A helical minibinder for an MD-2-related lipid-recognition protein

The target is an MD-2-related lipid-recognition domain-containing protein from the willistoni subgroup of fruit flies. The site of interest combines a strand and its adjoining loop with nearby helical segments, and much of it is nonpolar.

The target sequence is: MLIQQLNVPTNVNAHFEFTNIKCTPLDEEFATFEYCYLKSVNRTYKYMSLKVNLLKSPITKIKVNIALMQRLSGYKPFLYNITVDACKLLANYKSANPVTKYLHGLFKPFSNMNHSCPYSDSIIVEKLPIDYLNTQLSLVLPFPKGDYAFYSNWYAYDINRADVRVYYTIS

The starting design, a minibinder of 64 residues, is: QRREQRERRERRRRAQEAFQEELEEFEKESEEEEEEISDEDRQMRDQAFLRRLFQLAIEVQLSQ

In silico complex, binder last:
Amino acid sequence: MLIQQLNVPTNVNAHFEFTNIKCTPLDEEFATFEYCYLKSVNRTYKYMSLKVNLLKSPITKIKVNIALMQRLSGYKPFLYNITVDACKLLANYKSANPVTKYLHGLFKPFSNMNHSCPYSDSIIVEKLPIDYLNTQLSLVLPFPKGDYAFYSNWYAYDINRADVRVYYTIS
Amino acid sequence: QRREQRERRERRRRAQEAFQEELEEFEKESEEEEEEISDEDRQMRDQAFLRRLFQLAIEVQLSQ
């Protein structure tokens, strides 16, 4: 149960409409996307899925830069612009900072990225429900209305191998 | 006009650097704890830190 229930009016819940996901391979000899999509099954059930095929594995060094972007005259950093050593996070989860654990928790239950490095074969986020994301994102203080995006730049061995951008609107 | 844009960009940059430094400081202190703390105490510490940083980030955004 969540901070919102203690100090936030019951009628002030953000509604997140996810509008697009864009996956960009930057080094196709290293990794490719088998799929990357947002699917609306009906008006109340949407999910997103992606699968990265790892062509040069096992991978023992993974870093990600994560930024929450807000669209004004262009997408600009809003709340976060952090760099996370993913292998360190996954190996030392209890001691990791809570922001990094929160961000990982947005997809952890629907992903095989839930164990310490190394990684082989693939990294998958499968049928991540938009309702789950809405619940997790609503745990924080109310955000202003607007258009937002999560930008993530993924590095293996200090080279940017892929980018994932998730777009949404808060109303 | 150009001076104002540069000043806004610089304030945003400093806020982002401070945010990253807070995260790194938390992890350094957490890793330096050799004594096992209880799961309850860890959860309380983590919740307080997250709440403080979210409030700080929102305050920085509103000041822009």
């Amino acid at each position: 149960m969540l901070i919102q229930q203690l100090n936030v009016p019951t009628n002030v819940n953000a509604h997140f409409e996810f509008t697009n996901i864009k996956c960009t391979p930057l080094d196709e000899e290293f990794a490719t996307f088998e799929y990357c999509y947002l699917k609306s099954v009906n008006r109340t059930y949407k999910y997103m899925s992606l699968k990265v095929n790892l062509l040069k594995s096992p991978i023992t060094k993974i870093k990600v830069n994560i930024a929450l972007m807000q669209r004004l005259s262009g997408y600009k950093p809003f709340l976060y612009n952090i760099t996370v050593d993913a292998c360190k996070l996954l190996a030392n989860y209890k001691s990791a900072n809570p922001v990094t654990k929160y961000l990982h928790g947005l997809f952890k239950p629907f992903s095989n990225m839930n164990h310490s490095c190394p990684y082989s074969d693939s990294i998958i986020v499968e049928k991540l429900p938009i309702d789950y994301l809405n619940t997790q994102l609503s745990l924080v203080l109310p955000f202003p209305k607007g258009d937002y995006a999560f930008y993530s730049n993924w590095y293996a061995y200090d080279i940017n191998r892929a980018d994932v951008r998730v777009y949404y609107t808060i109303s | 006009q150009r001076r104002e844009q540069r000043e806004r960009r610089e304030r945003r940059r400093r806020a982002q650097e401070a945010f990253q430094e807070e995260l790194e400081e938390f992890e350094k202190e957490s890793e330096e704890e050799e004594e096992e703390i209880s799961d309850e105490d860890r959860q309380m510490r983590d919740q307080a830190f997250l709440r403080r940083l979210f409030q700080l980030a929102i305050e920085v955004q509103l000041s822009q």

All structures and binding effects described here are computed, and none has been measured.

In the starting design, Phe19, Leu23, Phe26 and Glu27 of the binder's first helix lie across target Tyr80, Ile82 and the stretch from Ala96 to Val99. On the second helix, Phe49 and Leu50 meet target Pro98, Phe54 rests against target Tyr102 and Val140, and Ala57 and Gln61 reach target Leu79 and Phe78, respectively. Each candidate makes several replacements in the running best binder and is compared with it.

1. Ser30Lys with Leu53Val ranks worse than the starting design. Ser30, on the first helix, hydrogen-bonds to the backbone of target Ser95, while Leu53, on the second, only grazes target Val99. A long lysine may be unable to reproduce serine's short-range bond, but the candidate cannot be placed reliably on the target, so the cause remains uncertain.

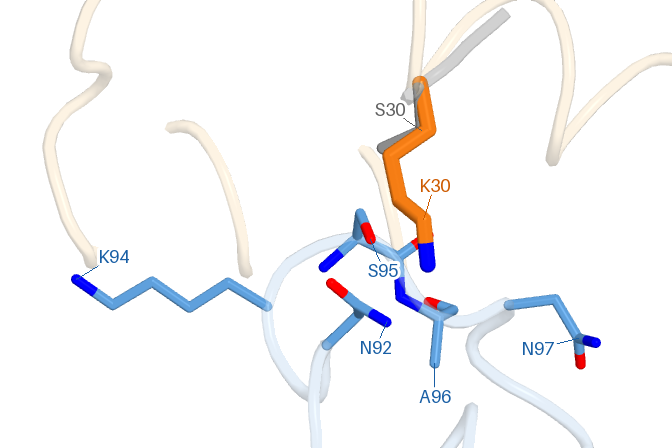
Ser30Lys is overlaid on the earlier pose near target Lys94, Ser95 and Ala96, with the old side chain gray, the new one orange and target residues blue. In every panel, a dashed line is a polar contact in that particular model; the text follows the consensus of the predictions, so the two can differ.

2. Phe26Ser with Leu50Phe is predicted to weaken binding. Binder Phe26 covers target Ala96, Asn97 and Pro98, and Leu50 meets target Pro98 and Val99 from the other helix. No dependable arrangement emerges for the candidate. Serine would remove nonpolar cover from this patch and phenylalanine might crowd it, so either could be responsible.

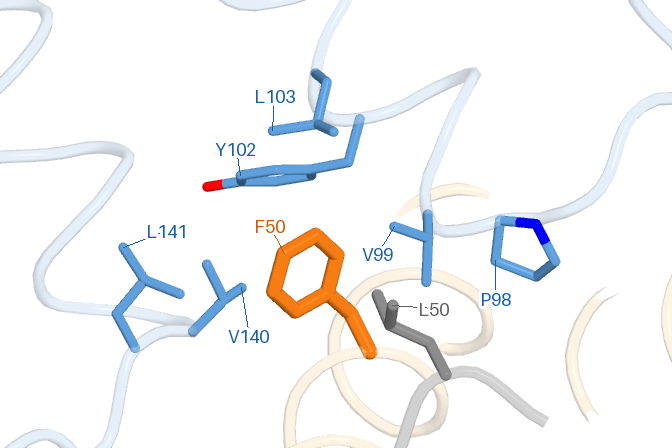
Leu50Phe is shown with target Pro98, Val99, Tyr102 and Val140.

3. Arg12Tyr, Gln16Asn, Phe19Met and Gln20Asp together give a far better predicted binder. Where Arg12 only brushes target Pro77, Tyr12 lies along target Pro77 to Tyr80 and hydrogen-bonds to the Tyr80 backbone. Asn16 exchanges glutamine's marginal contacts for hydrogen bonds to the backbone of target Leu79 and Asn81. Met19 retains only target Tyr80, and Asp20 has no stable partner. The binder shifts away from target Ile82 and brings its Arg8 against target Leu72. Tyr12 and Asn16 plausibly suit the accessible backbone here, although neither is tested alone. All four replacements enter the running best.

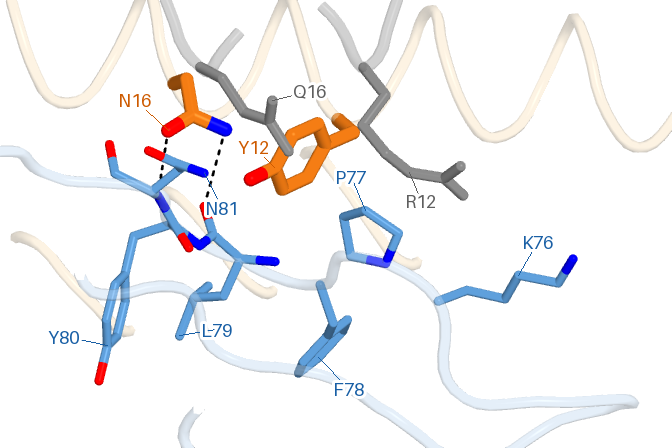
Arg12Tyr and Gln16Asn are shown beside the target segment from Lys76 to Asn81.

4. The pairing of Phe54Tyr and Ile58Val is predicted to be deleterious. Binder Phe54 contacts target Tyr80, Val140 and Leu141, whereas Tyr54, in a shifted pose, meets target Val8, Pro142 and Phe143. Val58 loses the hold that isoleucine has on target Leu79 and Phe143, and binder Asn16 loses its bond to target Leu79. An added hydroxyl and a shorter side chain may both fit this nonpolar surface less well.

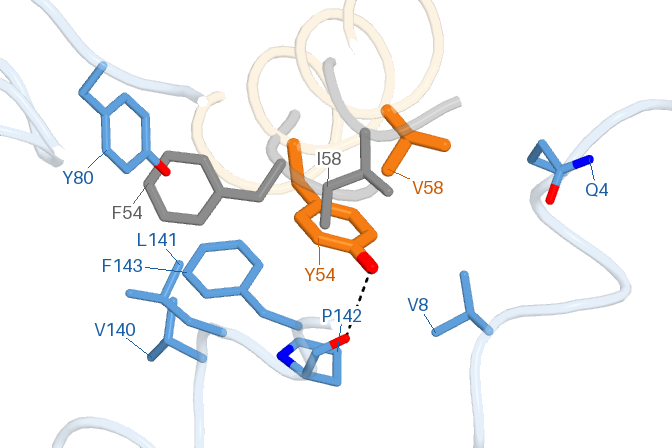
Phe54Tyr and Ile58Val appear with target Val8, Tyr80 and Val140 to Phe143.

5. Arg51Gln with Ile58Leu is predicted to strengthen binding. Gln51 preserves arginine's hydrogen bond to the backbone of target Leu139, though it gives up packing against target Leu139 and Val140. Leu58 keeps target Leu79 and trades target Phe143 for Phe78, Pro142 and Pro144, while binder Gln61 also gains contact with Leu79. Leucine's shape may bridge the two target loops better than isoleucine's, but its share of the gain is not isolated. Both replacements are carried forward.

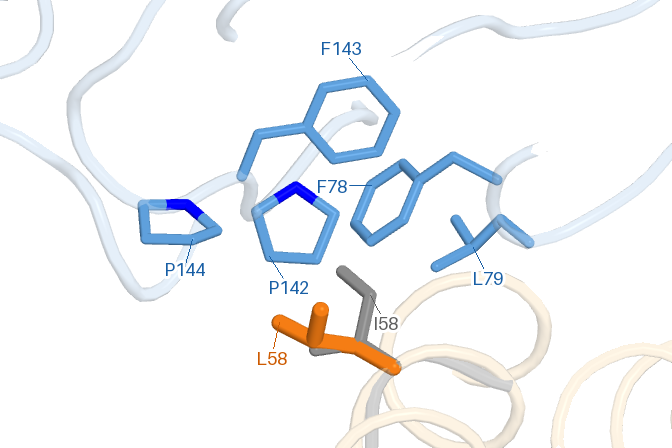
Ile58Leu is shown among target Phe78, Leu79 and Pro142 to Pro144.

6. With Tyr12Lys and Ala57Met, the candidate ranks far worse. In the running best, Tyr12 spans target Pro77 to Tyr80 and hydrogen-bonds to target Asn81, while Ala57 sits against target Leu79. Lysine lacks the flat ring that covers this stretch, and methionine may be too large for alanine's place. Both explanations are tentative because the new binding geometry is unresolved.

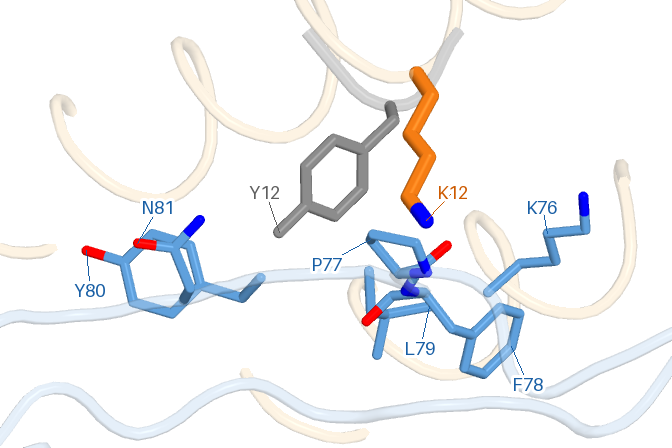
Tyr12Lys is superimposed on the earlier pose beside target Pro77 to Asn81.

7. Glu31Ala with Glu36Ser is predicted to be beneficial. Neither of these first-helix positions makes a lasting contact with the target, in the running best or in the candidate. Elsewhere, binder Gln61 loses its packing against target Leu79. The contacts do not explain the improvement, and both replacements join the running best.

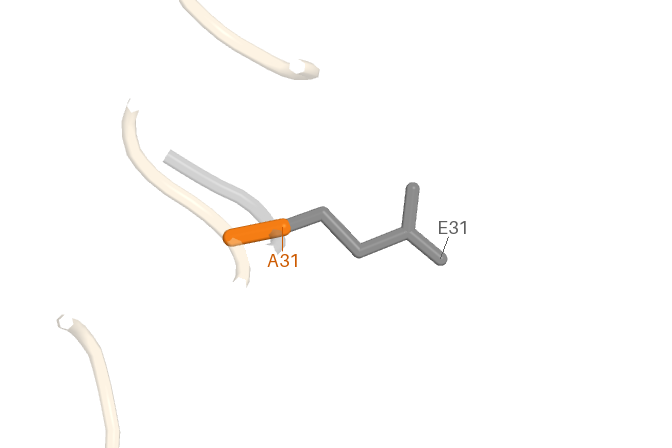
Glu31Ala is shown with no target residue near enough to be drawn.

8. Leu23Asn, Phe26Lys, Glu27Asp and Leu58Asn produce a far poorer predicted binder. Binder Leu23, Phe26 and Glu27 together cover target Asn97 to Val99, and Leu58 bridges the loops bearing target Leu79 and Pro142. The candidate has no trustworthy pose. Making three hydrophobic side chains polar probably undermines both regions, although the individual effects cannot be separated.

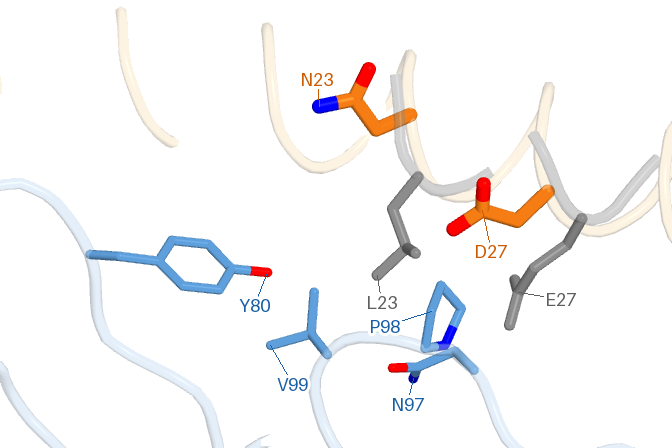
Leu23Asn and Glu27Asp are laid onto the earlier pose near target Tyr80 and Asn97 to Val99.

9. Arg8Leu with Gln55Glu is predicted to weaken binding greatly. Binder Arg8 rests on target Leu72 and hydrogen-bonds to target Gln70 and the Pro77 backbone; leucine keeps only the Leu72 contact. Glu55 presses against target Pro142, which glutamine scarcely reaches. Binder Asn16 also loses its bonds to the target backbone, despite new contacts elsewhere. The missing hydrogen bonds and a carboxylate beside a nonpolar loop are both plausible costs.

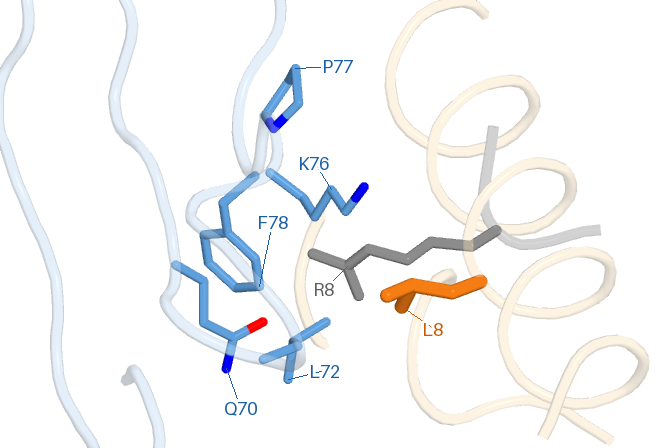
Arg8Leu appears with target Gln70, Leu72 and Pro77.

10. The candidate carrying Leu23Ile and Gln51Arg ranks worse. Ile23 keeps leucine's contacts with target Asn97 and Val99 but loses Pro98, and Arg51 bonds to the backbone of target Leu139 just as glutamine does. Binder Asn16 and Asp20 lose hydrogen bonds to target Leu79 and Tyr80, respectively, and binder Phe54 parts from Leu79. These scattered losses may account for the result, but cannot be assigned to one replacement.

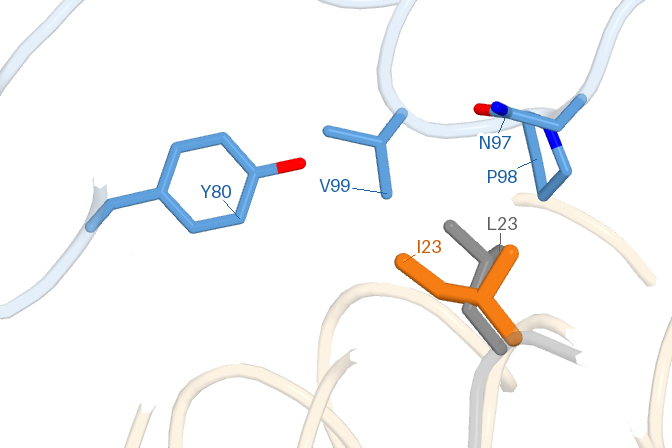
Leu23Ile is shown with target Tyr80, Asn97, Pro98 and Val99.

11. Leu23Tyr, Asp46Gln, Gln47Phe and Leu58Gln are jointly predicted to be strongly deleterious. Beforehand, binder Leu23 and Asp46 both touch target Pro98, Gln47 lies against target Leu139, and Leu58 occupies the nonpolar surface around target Phe78 and Pro142. The new contacts cannot be established with confidence. Bulky rings at positions 23 and 47 may fit poorly, and an amide at 58 probably substitutes badly for leucine.

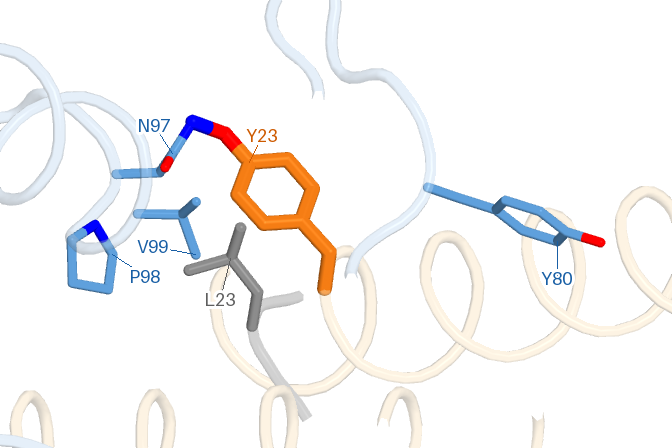
Leu23Tyr appears beside target Tyr80 and Asn97 to Val99.

12. Asn16Asp with Gln51Asp ranks far below the running best. Both original amides hydrogen-bond to the target backbone, Asn16 at Leu79 and Asn81, and Gln51 at Leu139. An amide can donate a hydrogen bond to a backbone carbonyl, whereas a charged aspartate side chain cannot. Loss of donors is therefore a reasonable inference, though there is no reliable pose to confirm it.

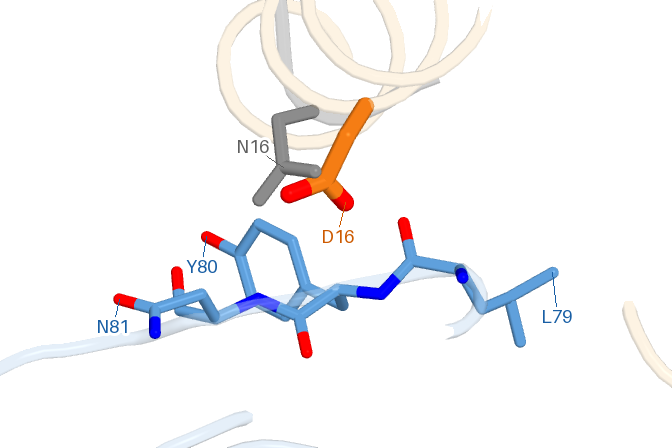
Asn16Asp is overlaid on the earlier pose with target Leu79, Tyr80 and Asn81.

13. Arg8Ile and Asn16Leu make a poorer predicted binder. Ile8 retains none of arginine's contacts with target Gln70, Leu72 and Pro77. Leu16 lies against target Tyr80 and Asn81 but cannot form asparagine's hydrogen bonds. Binder Phe54 gains target Tyr80 and Tyr102, while binder Leu23 loses target Pro98 and Val99. The new nonpolar contacts apparently do not compensate for the polar ones removed.

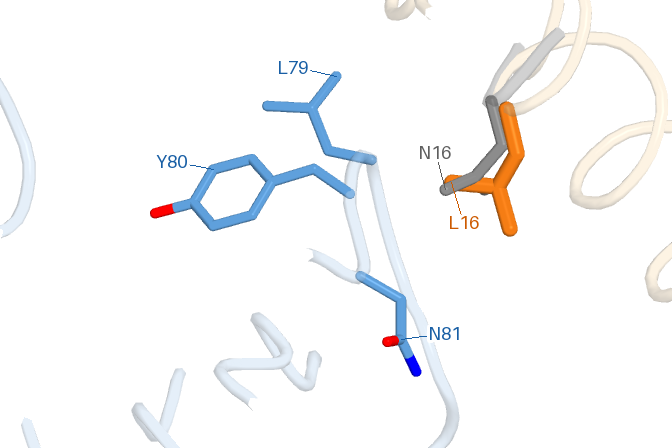
Asn16Leu is shown next to target Leu79, Tyr80 and Asn81.

14. For Asn16Leu with Gln61Leu, the prediction is much weaker binding. Binder Gln61 touches target Phe78 and bonds to the Leu79 backbone; Leu61 loses that bond but reaches target Gln70, Phe78, Phe143, Pro144 and Tyr148. The pose shifts, leaving Leu16 without asparagine's bonds and only skimming target Pro77 and Phe78, while binder Arg8 releases target Leu72 and Pro77. Broader packing at one position seems unable to offset disruption along the first helix.

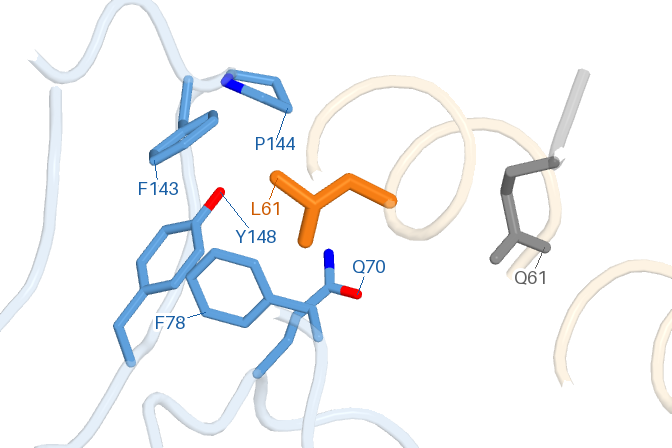
Gln61Leu is shown with target Gln70, Phe78, Phe143, Pro144 and Tyr148, with the old binder laid onto the new pose.

15. Met19Tyr with Leu58Lys ranks far worse. Binder Met19 lies against target Tyr80, and Leu58 against target Phe78, Leu79, Pro142 and Pro144. Lysine would bring a charge into that nonpolar cluster, and tyrosine may adapt to its surroundings less readily than flexible methionine. With the candidate's placement uncertain, neither explanation can be confirmed.

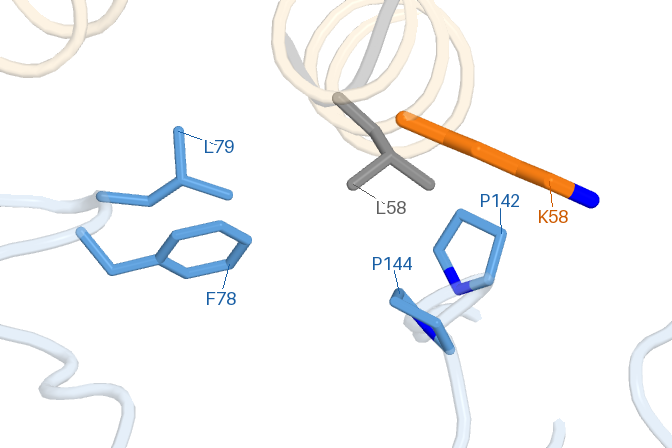
Leu58Lys appears among target Phe78, Leu79, Pro142 and Pro144.

16. Leu23Ile with Glu27Met ranks better. Position 23 keeps target Val99 and exchanges target Asn97 and Pro98 for Tyr80. Met27 retains glutamate's contact with target Asn97 and adds Pro98, and binder Asp20 gains packing against target Tyr80. Since Leu23Ile also occurs in the poorer candidate 10, the outcome appears to depend on the accompanying replacement, with methionine perhaps covering the proline that isoleucine leaves. Both replacements pass into the running best.

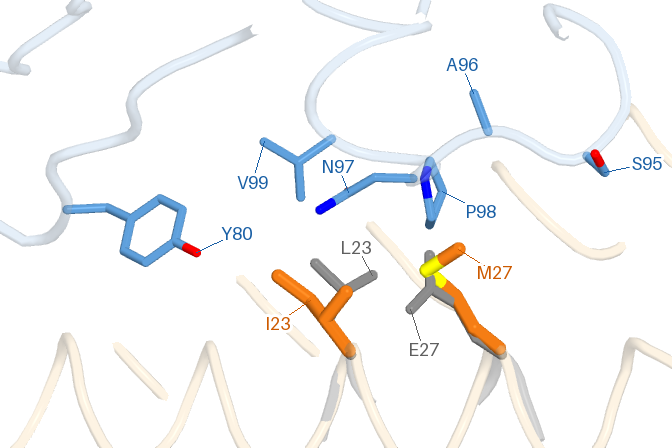
Leu23Ile and Glu27Met are shown with target Tyr80 and Ser95 to Val99.

17. Arg8Lys with Met19Lys is predicted to be highly deleterious. Binder Arg8 hydrogen-bonds to target Gln70 and the Pro77 backbone, and Met19 rests on target Tyr80. Lysine preserves the charge at position 8 but lacks the branched guanidinium group that can serve both partners, and at 19 it puts a charge in place of a nonpolar contact. Either might matter, but the candidate yields no well-defined complex in which to check.

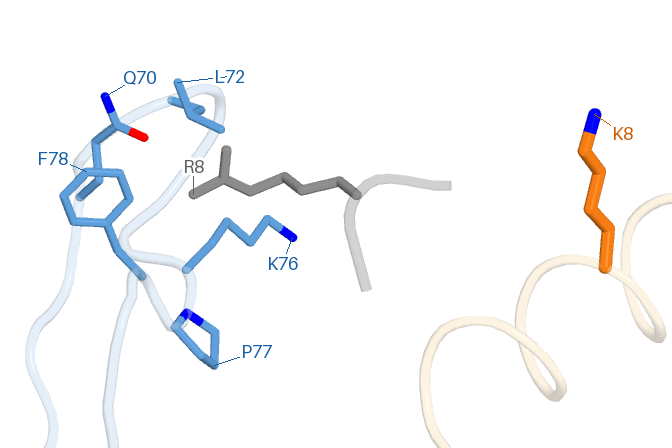
Arg8Lys is superimposed on the earlier pose near target Gln70, Leu72 and Pro77.

The best design overall is candidate 16, which ranks far better than the start and has a confidently predicted interface. It carries Arg12Tyr, Gln16Asn, Phe19Met, Gln20Asp, Leu23Ile, Glu27Met, Glu31Ala, Glu36Ser, Arg51Gln and Ile58Leu.

Its sequence is: QRREQRERRERYRRANEAMDEEIEEFMKESAEEEESISDEDRQMRDQAFLQRLFQLALEVQLSQ

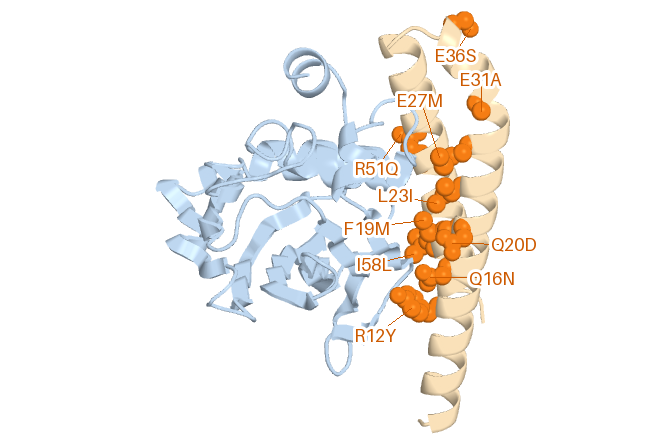
The whole final complex is shown with the target pale blue, the binder pale orange and side chains that differ from the start as orange spheres.

The predictions favor a binder whose first helix combines hydrogen bonding and packing along target Pro77 to Asn81. This calls for arginine at position 8 to reach target Gln70 and the Pro77 backbone, tyrosine at 12 to lie along the segment, and asparagine at 16 to bond to the backbone of target Leu79 and Asn81. Binder Met19, Asp20 and Ile23 gather around target Tyr80, and nonpolar side chains at 23, 26 and 27 cover target Asn97 to Val99.

On the second helix, the favored face is hydrophobic. Phe49 and Leu50 meet target Pro98, Ala57 sits on target Leu79, and Phe54 and Leu58 link that leucine to the region around target Pro142. Polar groups border this face: binder Gln51 and Gln61 bond to the target backbone, and binder Asp39 and Asp46 pair with target Lys94 and Lys101, though no candidate isolates these interactions. Because replacements always come in combination, the warnings are also inferences. The predictions disfavor polar or charged side chains at 26 and 58, loss of the ring at 12, and removal of the hydrogen-bonding groups at 8 and 16, even when more nonpolar contact is gained in return.